An arginine on a short helix, flanked by a tryptophan and a threonine, stands out at this site on DNA phosphorothioation-associated protein 4 from Gammaproteobacteria. The binder is an antibody Fv. Every structure and binding effect described here comes from computation rather than experiment.

The target sequence: MSDVQADSVNWRTIGVKRERNHDALIARLSADNKSIFQYLKDLMVFAAMVGYSRGERREVEGDTVEIILETYATDEKDGFIYLLGLLEHRDGHILKDQNLRKCVEVFEGYCNAGLYIIEGWLDDNPGDPSGIETLLHNIYSEMIENESSDETSNEEIEIEV

The starting binder: VH: EVQLVESGGGLVQPGGSLRLSCAASGFTISKYSMDWVRQAPGKGLEWVADVFDYRKLPIYNQRFKGRFTLSVDRSKNTLYLQMNSLRAEDTAVYYCARMGDDHPFMAYWGQGTLVTVSS VL: DIQMTQSPSSLSASVGDRVTITCKASQDIYIFVAWYQQKPGKAPKLLIYSASNLQTGVPSRFSGSGSGTDFTLTISSLQPEDFATYYCQQIRYNPLTFGQGTKVEIK

A model of the two together, with the target as the first chain:
């Protein structure tokens, strides 16, 4: 009964890691129900999309903390993790349980890069204590850059604030 | 308001079959991991199986492979444990449990249903 | 399978005593440990999850610590209602496994 298979890790405990050096950002943006992000996993998904939008990945290193994958799944946000894994690996087999760690690693990398980018946005605008104006401004800027292929001068861009 | 109610236990002869039910209320059963855990009289706890019906991923303790099967009836919000080829050592109280709201540990438990396998 | 070994198997203590129960995993399970309290004829009750987090509604005299292979449940000031059997559990690897239990008796 001591024969534990190496690939028998409980999927419920596969963690989505972040570096602890982001703790101040997290406390600022998702500490309570008055924060921009009611749940930390929402901030993590947002950060991953920021990193992906810029094409930036950054390996998670050093002292880390995790949110488990199952927590994302309970409100159906795990799909973002699977999508980024598919976009990176271009292989549907990445979604099998034995490969889920690889999907999570892709998401972690984009998320980590995104967290550093968001920290930079906030550091550049210290007059916005809640961070909401800063985030809205930079989201708008990302949208403009991503749509530049159509020379956005003639298209309407709707921003909700 | 999360509640789990097990039923279907009873006396059965060795080699027989029994289907346990876990009726869930206060949440949608398909959105949370659900577990069966058993406890033989005077003994410790033993994990039987779990399922996260959203992912369609039943996982069984290998000790019970081939004899026990999980299923979920979403319309009745009920988890089932089909037990076949029962043996005396399967005599136990069987508990249904649900994961915590934001963690994978068994935070909500039913009161259990007793299965006695005796010749 | 991951073996979870609890120490001691049983203990007796007086109201107000500090009680410490340990659990050792046969291999590294990081923080994926829970502690349960079970009273006779009742279902287990989750006390501590992820090694050190107090479950909602559990008195603050209960605490947990550890990571890797060595874990501890502490009751800082034992109360009469704490007479029970305590189980640790790992969930890092399948199959999920429990310790053998520690029976706490009040003198």
């Amino acid at each position: 009964m001591s024969d534990v298979q190496a690939d028998s890790v409980n999927w419920r405990t596969i963690g989505v890691k972040r570096e602890r050096n982001h703790d101040a950002l997290i406390a600022r943006l998702s500490a309570d129900n008055k924060s921009i992000f009611q749940y930390l996993k929402d901030l993590m998904v947002f950060a991953a999309m920021v990193g992906y939008s810029r094409g930036e990945r950054r390996e998670v290193e050093g002292d880390t903390v995790e949110i488990i994958l199952e927590t994302y799944a309970t409100d159906e946000k795990d799909g973002f993790i699977y999508l980024l894994g598919l976009l990176e690996h271009r292989d549907g087999h990445i979604l099998k349980d034995q490969n889920l760690r690889k999907c999570v690693e892709v998401f972690e990398g984009y998320c980590n890069a995104g967290l550093y980018i968001i920290e930079g946005w906030l550091d550049d605008n210290p007059g916005d204590p809640s961070g909401i104006e800063t985030l809205l401004h930079n989201i708008y800027s990302e949208m403009i850059e991503n749509e530049s292929s159509d020379e956005t001068s003639n298209e309407e861009i709707e921003i909700e604030v | 308001e999360v509640q789990l109610v097990e039923s279907g236990g009873g006396l059965v002869q060795p080699g027989g079959s029994l289907r346990l039910s876990c009726a869930a209320s206060g949440f949608t059963i398909s959105k949370y991991s659900m577990d069966w855990v058993r406890q033989a009289p005077g003994k410790g706890l033993e994990w039987v199986a779990d399922v996260f019906d959203y992912r369609k991923l039943p996982i069984y303790n290998q000790r019970f492979k081939g004899r026990f099967t999980l299923s979920v009836d979403r319309s009745k919000n009920t988890l089932y444990l089909q037990m076949n080829s029962l043996r005396a050592e399967d005599t136990a109280v069987y508990y249904c449990a649900r994961m915590g709201d934001d963690h994978p540990f068994m935070a909500y438990w039913g009161q259990g249903t007793l299965v006695t396998v005796s010749s | 399978d991951i073996q979870m070994t609890q120490s001691p198997s049983s203990l007796s203590a007086s109201v107000g005593d500090r009680v410490t129960i340990t659990c050792k995993a046969s291999q590294d399970i990081y923080i994926f440990v829970a502690w349960y309290q079970q009273k006779p004829g009742k279902a287990p009750k989750l006390l501590i999850y992820s090694a050190s987090n107090l479950q909602t509604g559990v008195p603050s005299r209960f605490s947990g610590s550890g990571s890797g292979t060595d874990f501890t449940l502490t009751i800082s000031s034992l109360q009469p209602e704490d007479f029970a059997t305590y189980y640790c559990q790992q969930i890092r690897y399948n199959p999920l496994t429990f310790g053998q239990g520690t029976k706490v008796e009040i003198k």

H: and L: mark the binder's heavy and light chains, each numbered sequentially, and target residues have no prefix. At the outset, H:D35 and H:D50 form salt bridges with that arginine, R12. H:F52 rests on W11 and A73, and CDR-L3 runs along S8, V9, N10 and T13. Each round is compared with the parent sequence, the best design up to that point.

What is the predicted binding outcome of H:Y54->F/H:L57->P/L:Y93->A? A reduction. In the parent, H:Y54 grazes A73, E76 and D78, H:L57 grazes D97, and L:Y93 packs against V9. The variant has no reliable pose. Alanine may be too small to cover V9, or proline may distort CDR-H2.

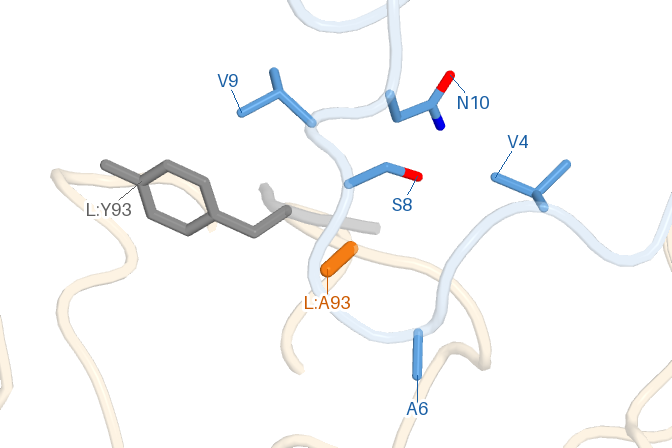
L:Y93->A near target S8, V9 and N10, with the old side chain gray, the new one orange and target residues blue. Only one of the repeated predictions is pictured each time, with dashes for its possible hydrogen bonds; the text follows the consensus of the predictions, so the two can differ.

Is the L:I91->L variant expected to bind more tightly than its parent? No, about as tightly. Leucine keeps the hydrogen bond to N10, which comes from the binder's backbone, and still leans on T13. It also touches R12, to no evident benefit.

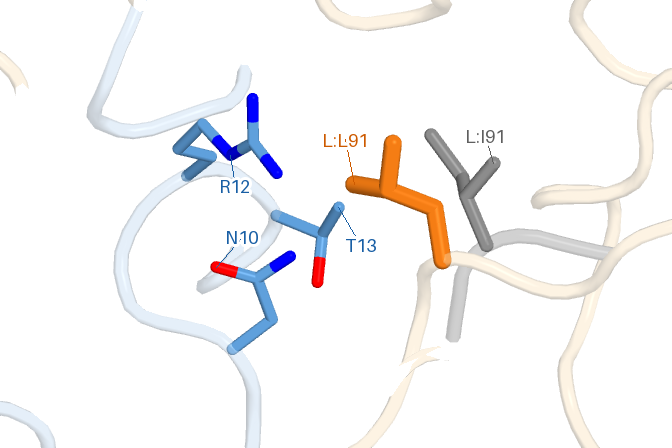
L:I91->L beside target N10, R12 and T13.

Would you rate H:S33->T/H:P104->T/L:F32->M as positive, negative or null for predicted affinity? Strongly negative, most likely. H:S33 normally contacts R12 and hydrogen-bonds to E70, H:P104 bonds to R12 through its backbone and rests on I68, and L:F32 covers T13. The variant cannot be placed with confidence. Losing the rigid proline or the aromatic ring could be responsible, but the round cannot separate the changes.

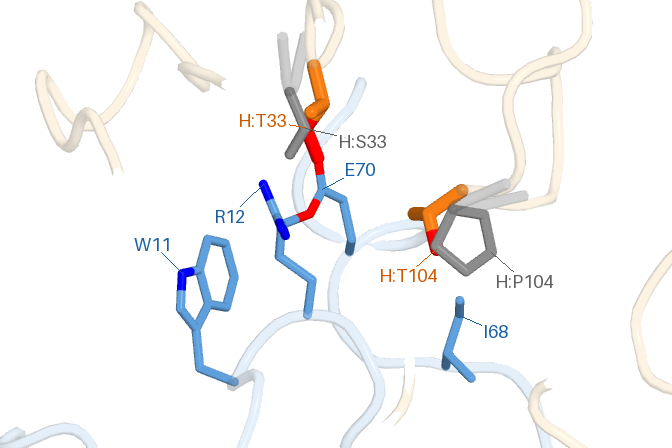
H:P104->T and H:S33->T with target W11, R12, I68 and E70.

Does H:Y54->F/H:P104->R/L:I91->L make the modelled binder stick better? No, it makes binding far worse. No dependable pose emerges. Since L:I91->L is harmless alone and H:Y54->F removes only a hydroxyl, suspicion falls on H:P104->R, which puts a long, positive side chain beside the positive R12.

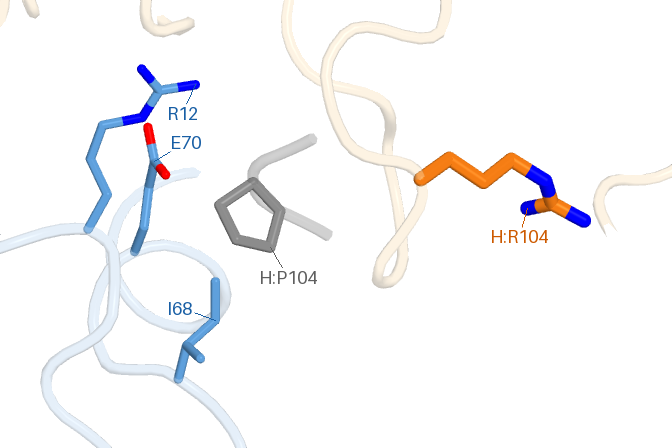
H:P104->R, laid onto the parent's pose, near target R12, I68 and E70.

Does H:D35->R help or harm predicted binding? It harms. The aspartate pairs with R12, and with arginine in its place the pose becomes uncertain. Charge repulsion and crowding are plausible causes.

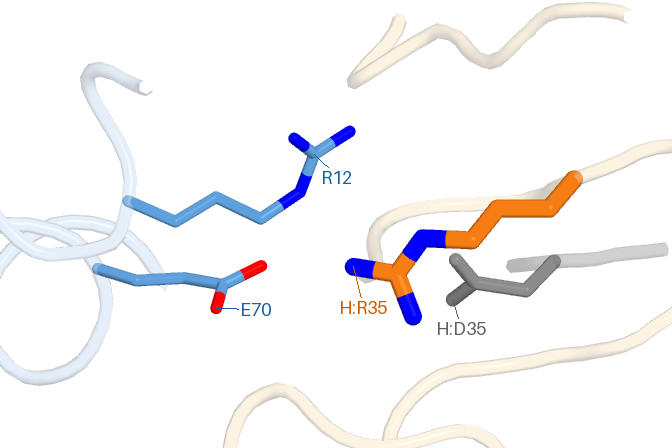
H:D35->R near target R12 and E70.

Would swapping the parent for the H:D50->S variant improve our prediction? No, it's a lateral move. Serine trades the salt bridge to R12 for a hydrogen bond, while H:R55 picks up a contact with L100. A neutral polar partner for R12 apparently suffices here.

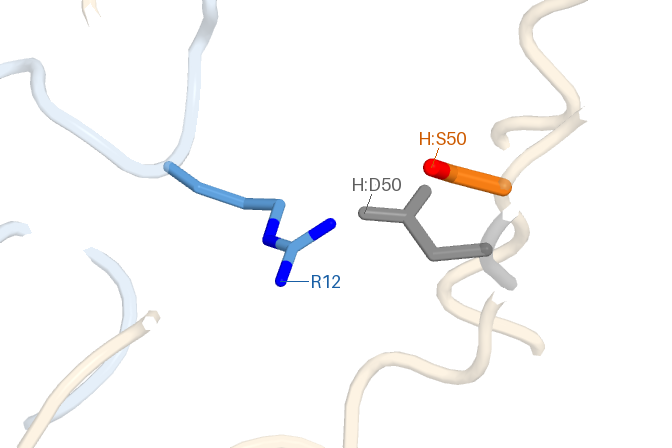
H:D50->S beside target R12.

What happens to computed binding with H:Y54->R/H:L57->K/H:D102->H? It improves, and this variant becomes the parent sequence. Where tyrosine only brushed the surface, H:R54 forms salt bridges with E76 and D78 and hydrogen-bonds to the backbone of A73. H:K57, like the leucine, only skims D97, and H:H102 gives up the aspartate's backbone hydrogen bond to T71. A shift toward positive charge plausibly suits this acidic surface, though no single change can claim the gain.

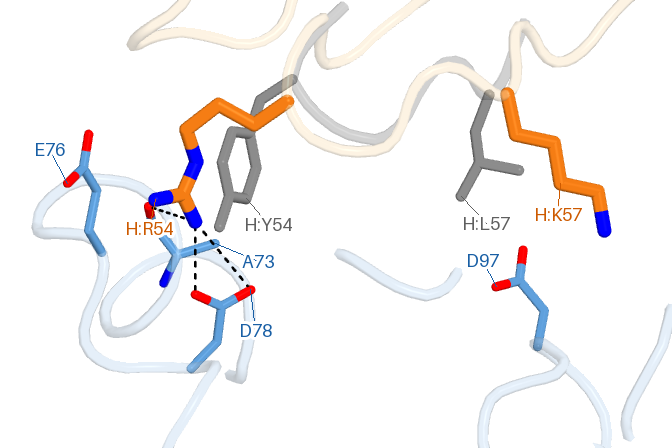
H:Y54->R and H:L57->K among target A73, E76, D78 and D97.

Does H:R54->M give a tighter predicted binder than this parent? No, about equally tight. Methionine still lies against E76 but loses the salt bridges and the bond to A73. So the arginine's charge seems dispensable, and a long, flexible side chain may be enough.

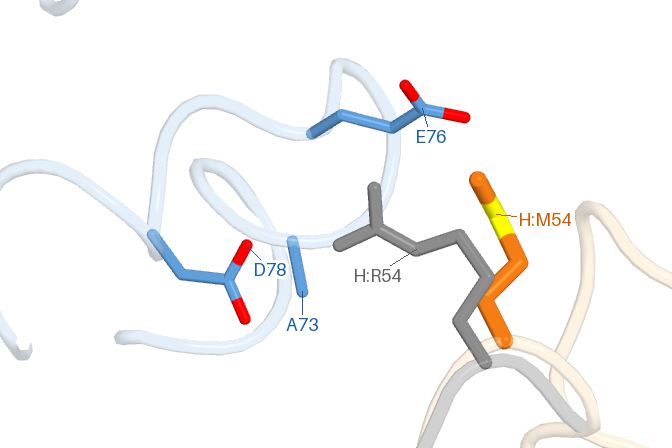
H:R54->M near target A73, E76 and D78.

Is H:I59->S positive, negative or null for modelled affinity? Null, most likely. Isoleucine only brushes W11, and serine makes no lasting contact. Hydrogen bonds from H:S33 to R12 and from H:R54 to A73 also lapse, without apparent cost.

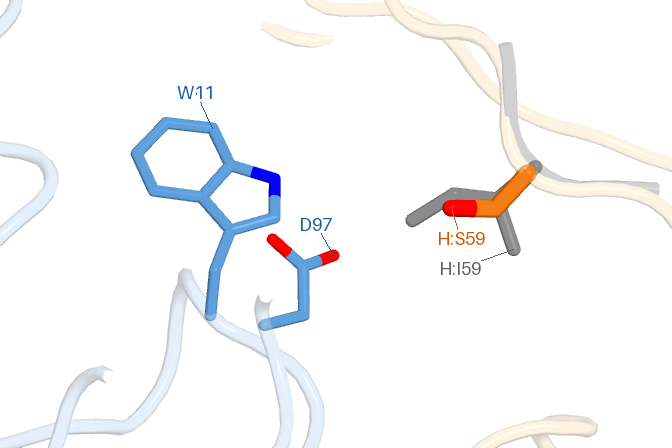
H:I59->S near target W11 and D97.

Is H:S33->T expected to make the binder hold on better? Yes, it improves binding, and the change is carried forward. Threonine keeps the packing on R12 and the hydrogen bond to E70. Yet the hydrogen bond to R12 disappears, as does the H:D35 salt bridge, so the contacts don't explain the gain. Perhaps the extra methyl group fills space or steadies the loop.

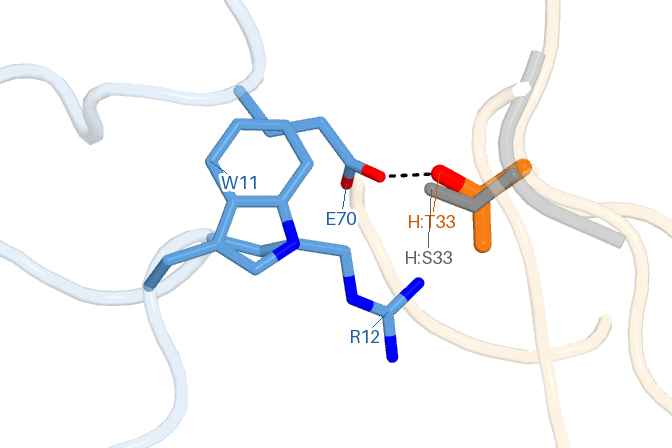
H:S33->T beside target W11, R12 and E70.

Put plainly, is H:R54->Y/H:R55->L/L:F32->H a predicted help or harm? A large harm. In this parent, H:R54 rests on E76, H:R55 lies against W11 and pairs with D97, and L:F32 covers T13 and I68. The variant finds no convincing pose. Removing positive charge beside acidic residues may contribute, as may replacing phenylalanine with a smaller, more polar ring.

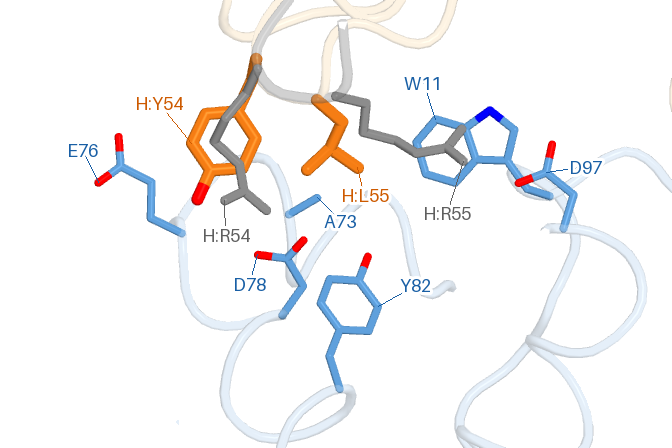
H:R54->Y and H:R55->L with target W11, E76, D78 and D97.

Would moving to H:F52->R/L:I91->L/L:Y93->S be an advance in computed binding? No, a major setback. The model no longer settles on a pose. H:F52 sits against W11, A73 and T74, a partly nonpolar patch that probably suits a ring better than a charge. Serine may also leave V9 uncovered, so the blame cannot be assigned.

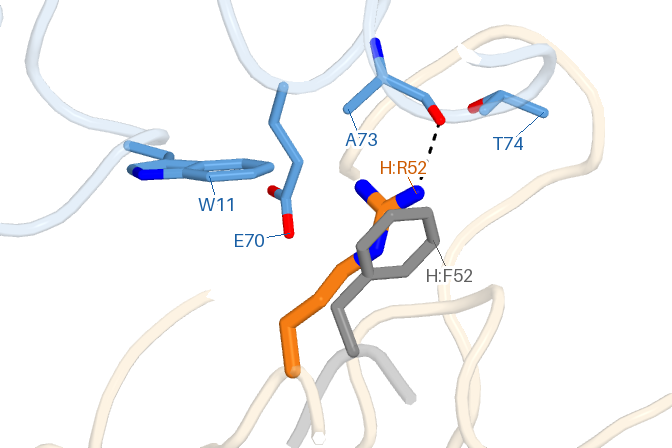
H:F52->R near target W11, A73 and T74.

What outcome is predicted for H:P58->E/H:F105->Y/L:Y30->K? An improvement, and all three changes enter the parent sequence. L:K30 forms a salt bridge with E66, which tyrosine only grazed. Neither heavy-chain position holds a steady target contact before or after. The pose also shifts: H:R55 leaves W11 and D97 for D78 and the backbone of E76, and H:T33 moves its hydrogen bond from E70 to R12. The new charge pair is an appealing explanation, but the other changes could act indirectly.

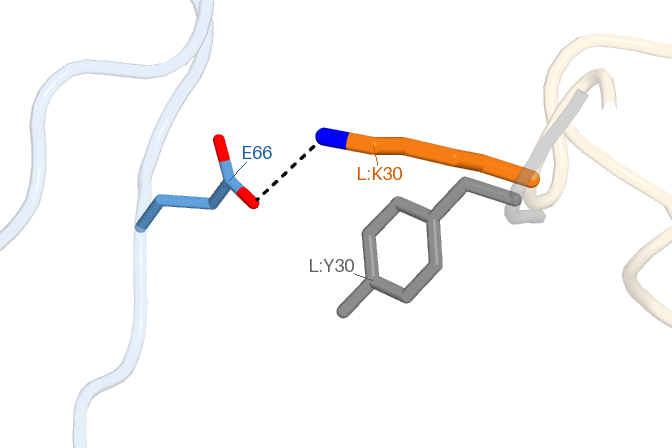
L:Y30->K beside target E66.

Should the H:K57->L variant bind more tightly in the model? No, far less tightly. In the shifted pose, H:K57 packs against W11 and forms a salt bridge with D97. Leucine keeps only the packing, while H:R55 drifts from E76 and D78 to Y82. Although leucine is the starting residue here, this arrangement of CDR-H2 seems to depend on the lysine's charge.

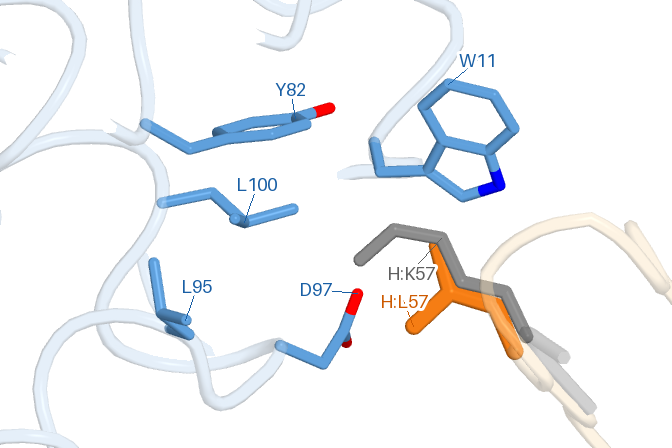
H:K57->L near target W11, Y82 and D97.

How would you rate H:R54->K/L:I91->L/L:Y93->D for expected affinity? Strongly negative, most likely. Lysine preserves the arginine's contacts with T74 and E76. L:L91 keeps its bond to N10 but loses T13, and L:D93 abandons V9, merely skimming S8 and N10. Contacts around R12 also rearrange. Losing the tyrosine's cover over V9 is a reasonable suspect, though that change is never tested alone.

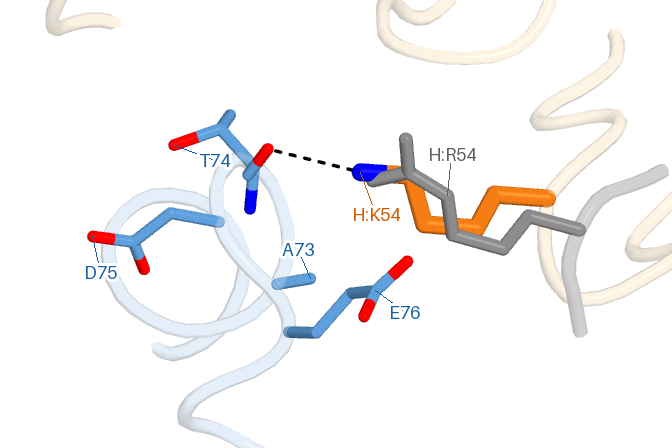
H:R54->K near target A73, T74 and E76.

The best design overall, predicted to bind far better than the start and with a confident pose, carries H:S33->T/H:Y54->R/H:L57->K/H:P58->E/H:D102->H/H:F105->Y/L:Y30->K.

Its sequence: VH: EVQLVESGGGLVQPGGSLRLSCAASGFTISKYTMDWVRQAPGKGLEWVADVFDRRKKEIYNQRFKGRFTLSVDRSKNTLYLQMNSLRAEDTAVYYCARMGDHHPYMAYWGQGTLVTVSS VL: DIQMTQSPSSLSASVGDRVTITCKASQDIKIFVAWYQQKPGKAPKLLIYSASNLQTGVPSRFSGSGSGTDFTLTISSLQPEDFATYYCQQIRYNPLTFGQGTKVEIK

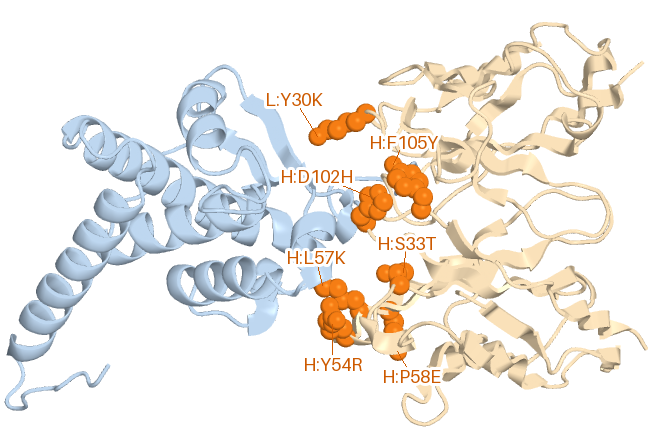
The final complex, with the target pale blue, the binder pale orange and side chains that differ from the start as orange spheres.

For this target, the predictions favor surrounding R12 with small polar or acidic side chains: threonine at H:33, aspartate rather than arginine at H:35, and aspartate or serine at H:50. They favor positive charges facing the acidic rim, most clearly H:K57 against D97, with H:R55 at D78 and L:K30 at E66 less firmly established. Position H:54 accepts arginine or methionine along E76.

The best designs also keep H:F52 on W11 and A73, H:P104 on R12 and I68, L:F32 on T13 and I68, and L:Y93 on V9, while the CDR-L3 backbone bonds to S8 and N10. Every variant replacing one of those rings fares worse in prediction, though always alongside other changes. The models therefore argue against disturbing them, against crowding R12 with another positive charge, and against leaving D97 without a partner.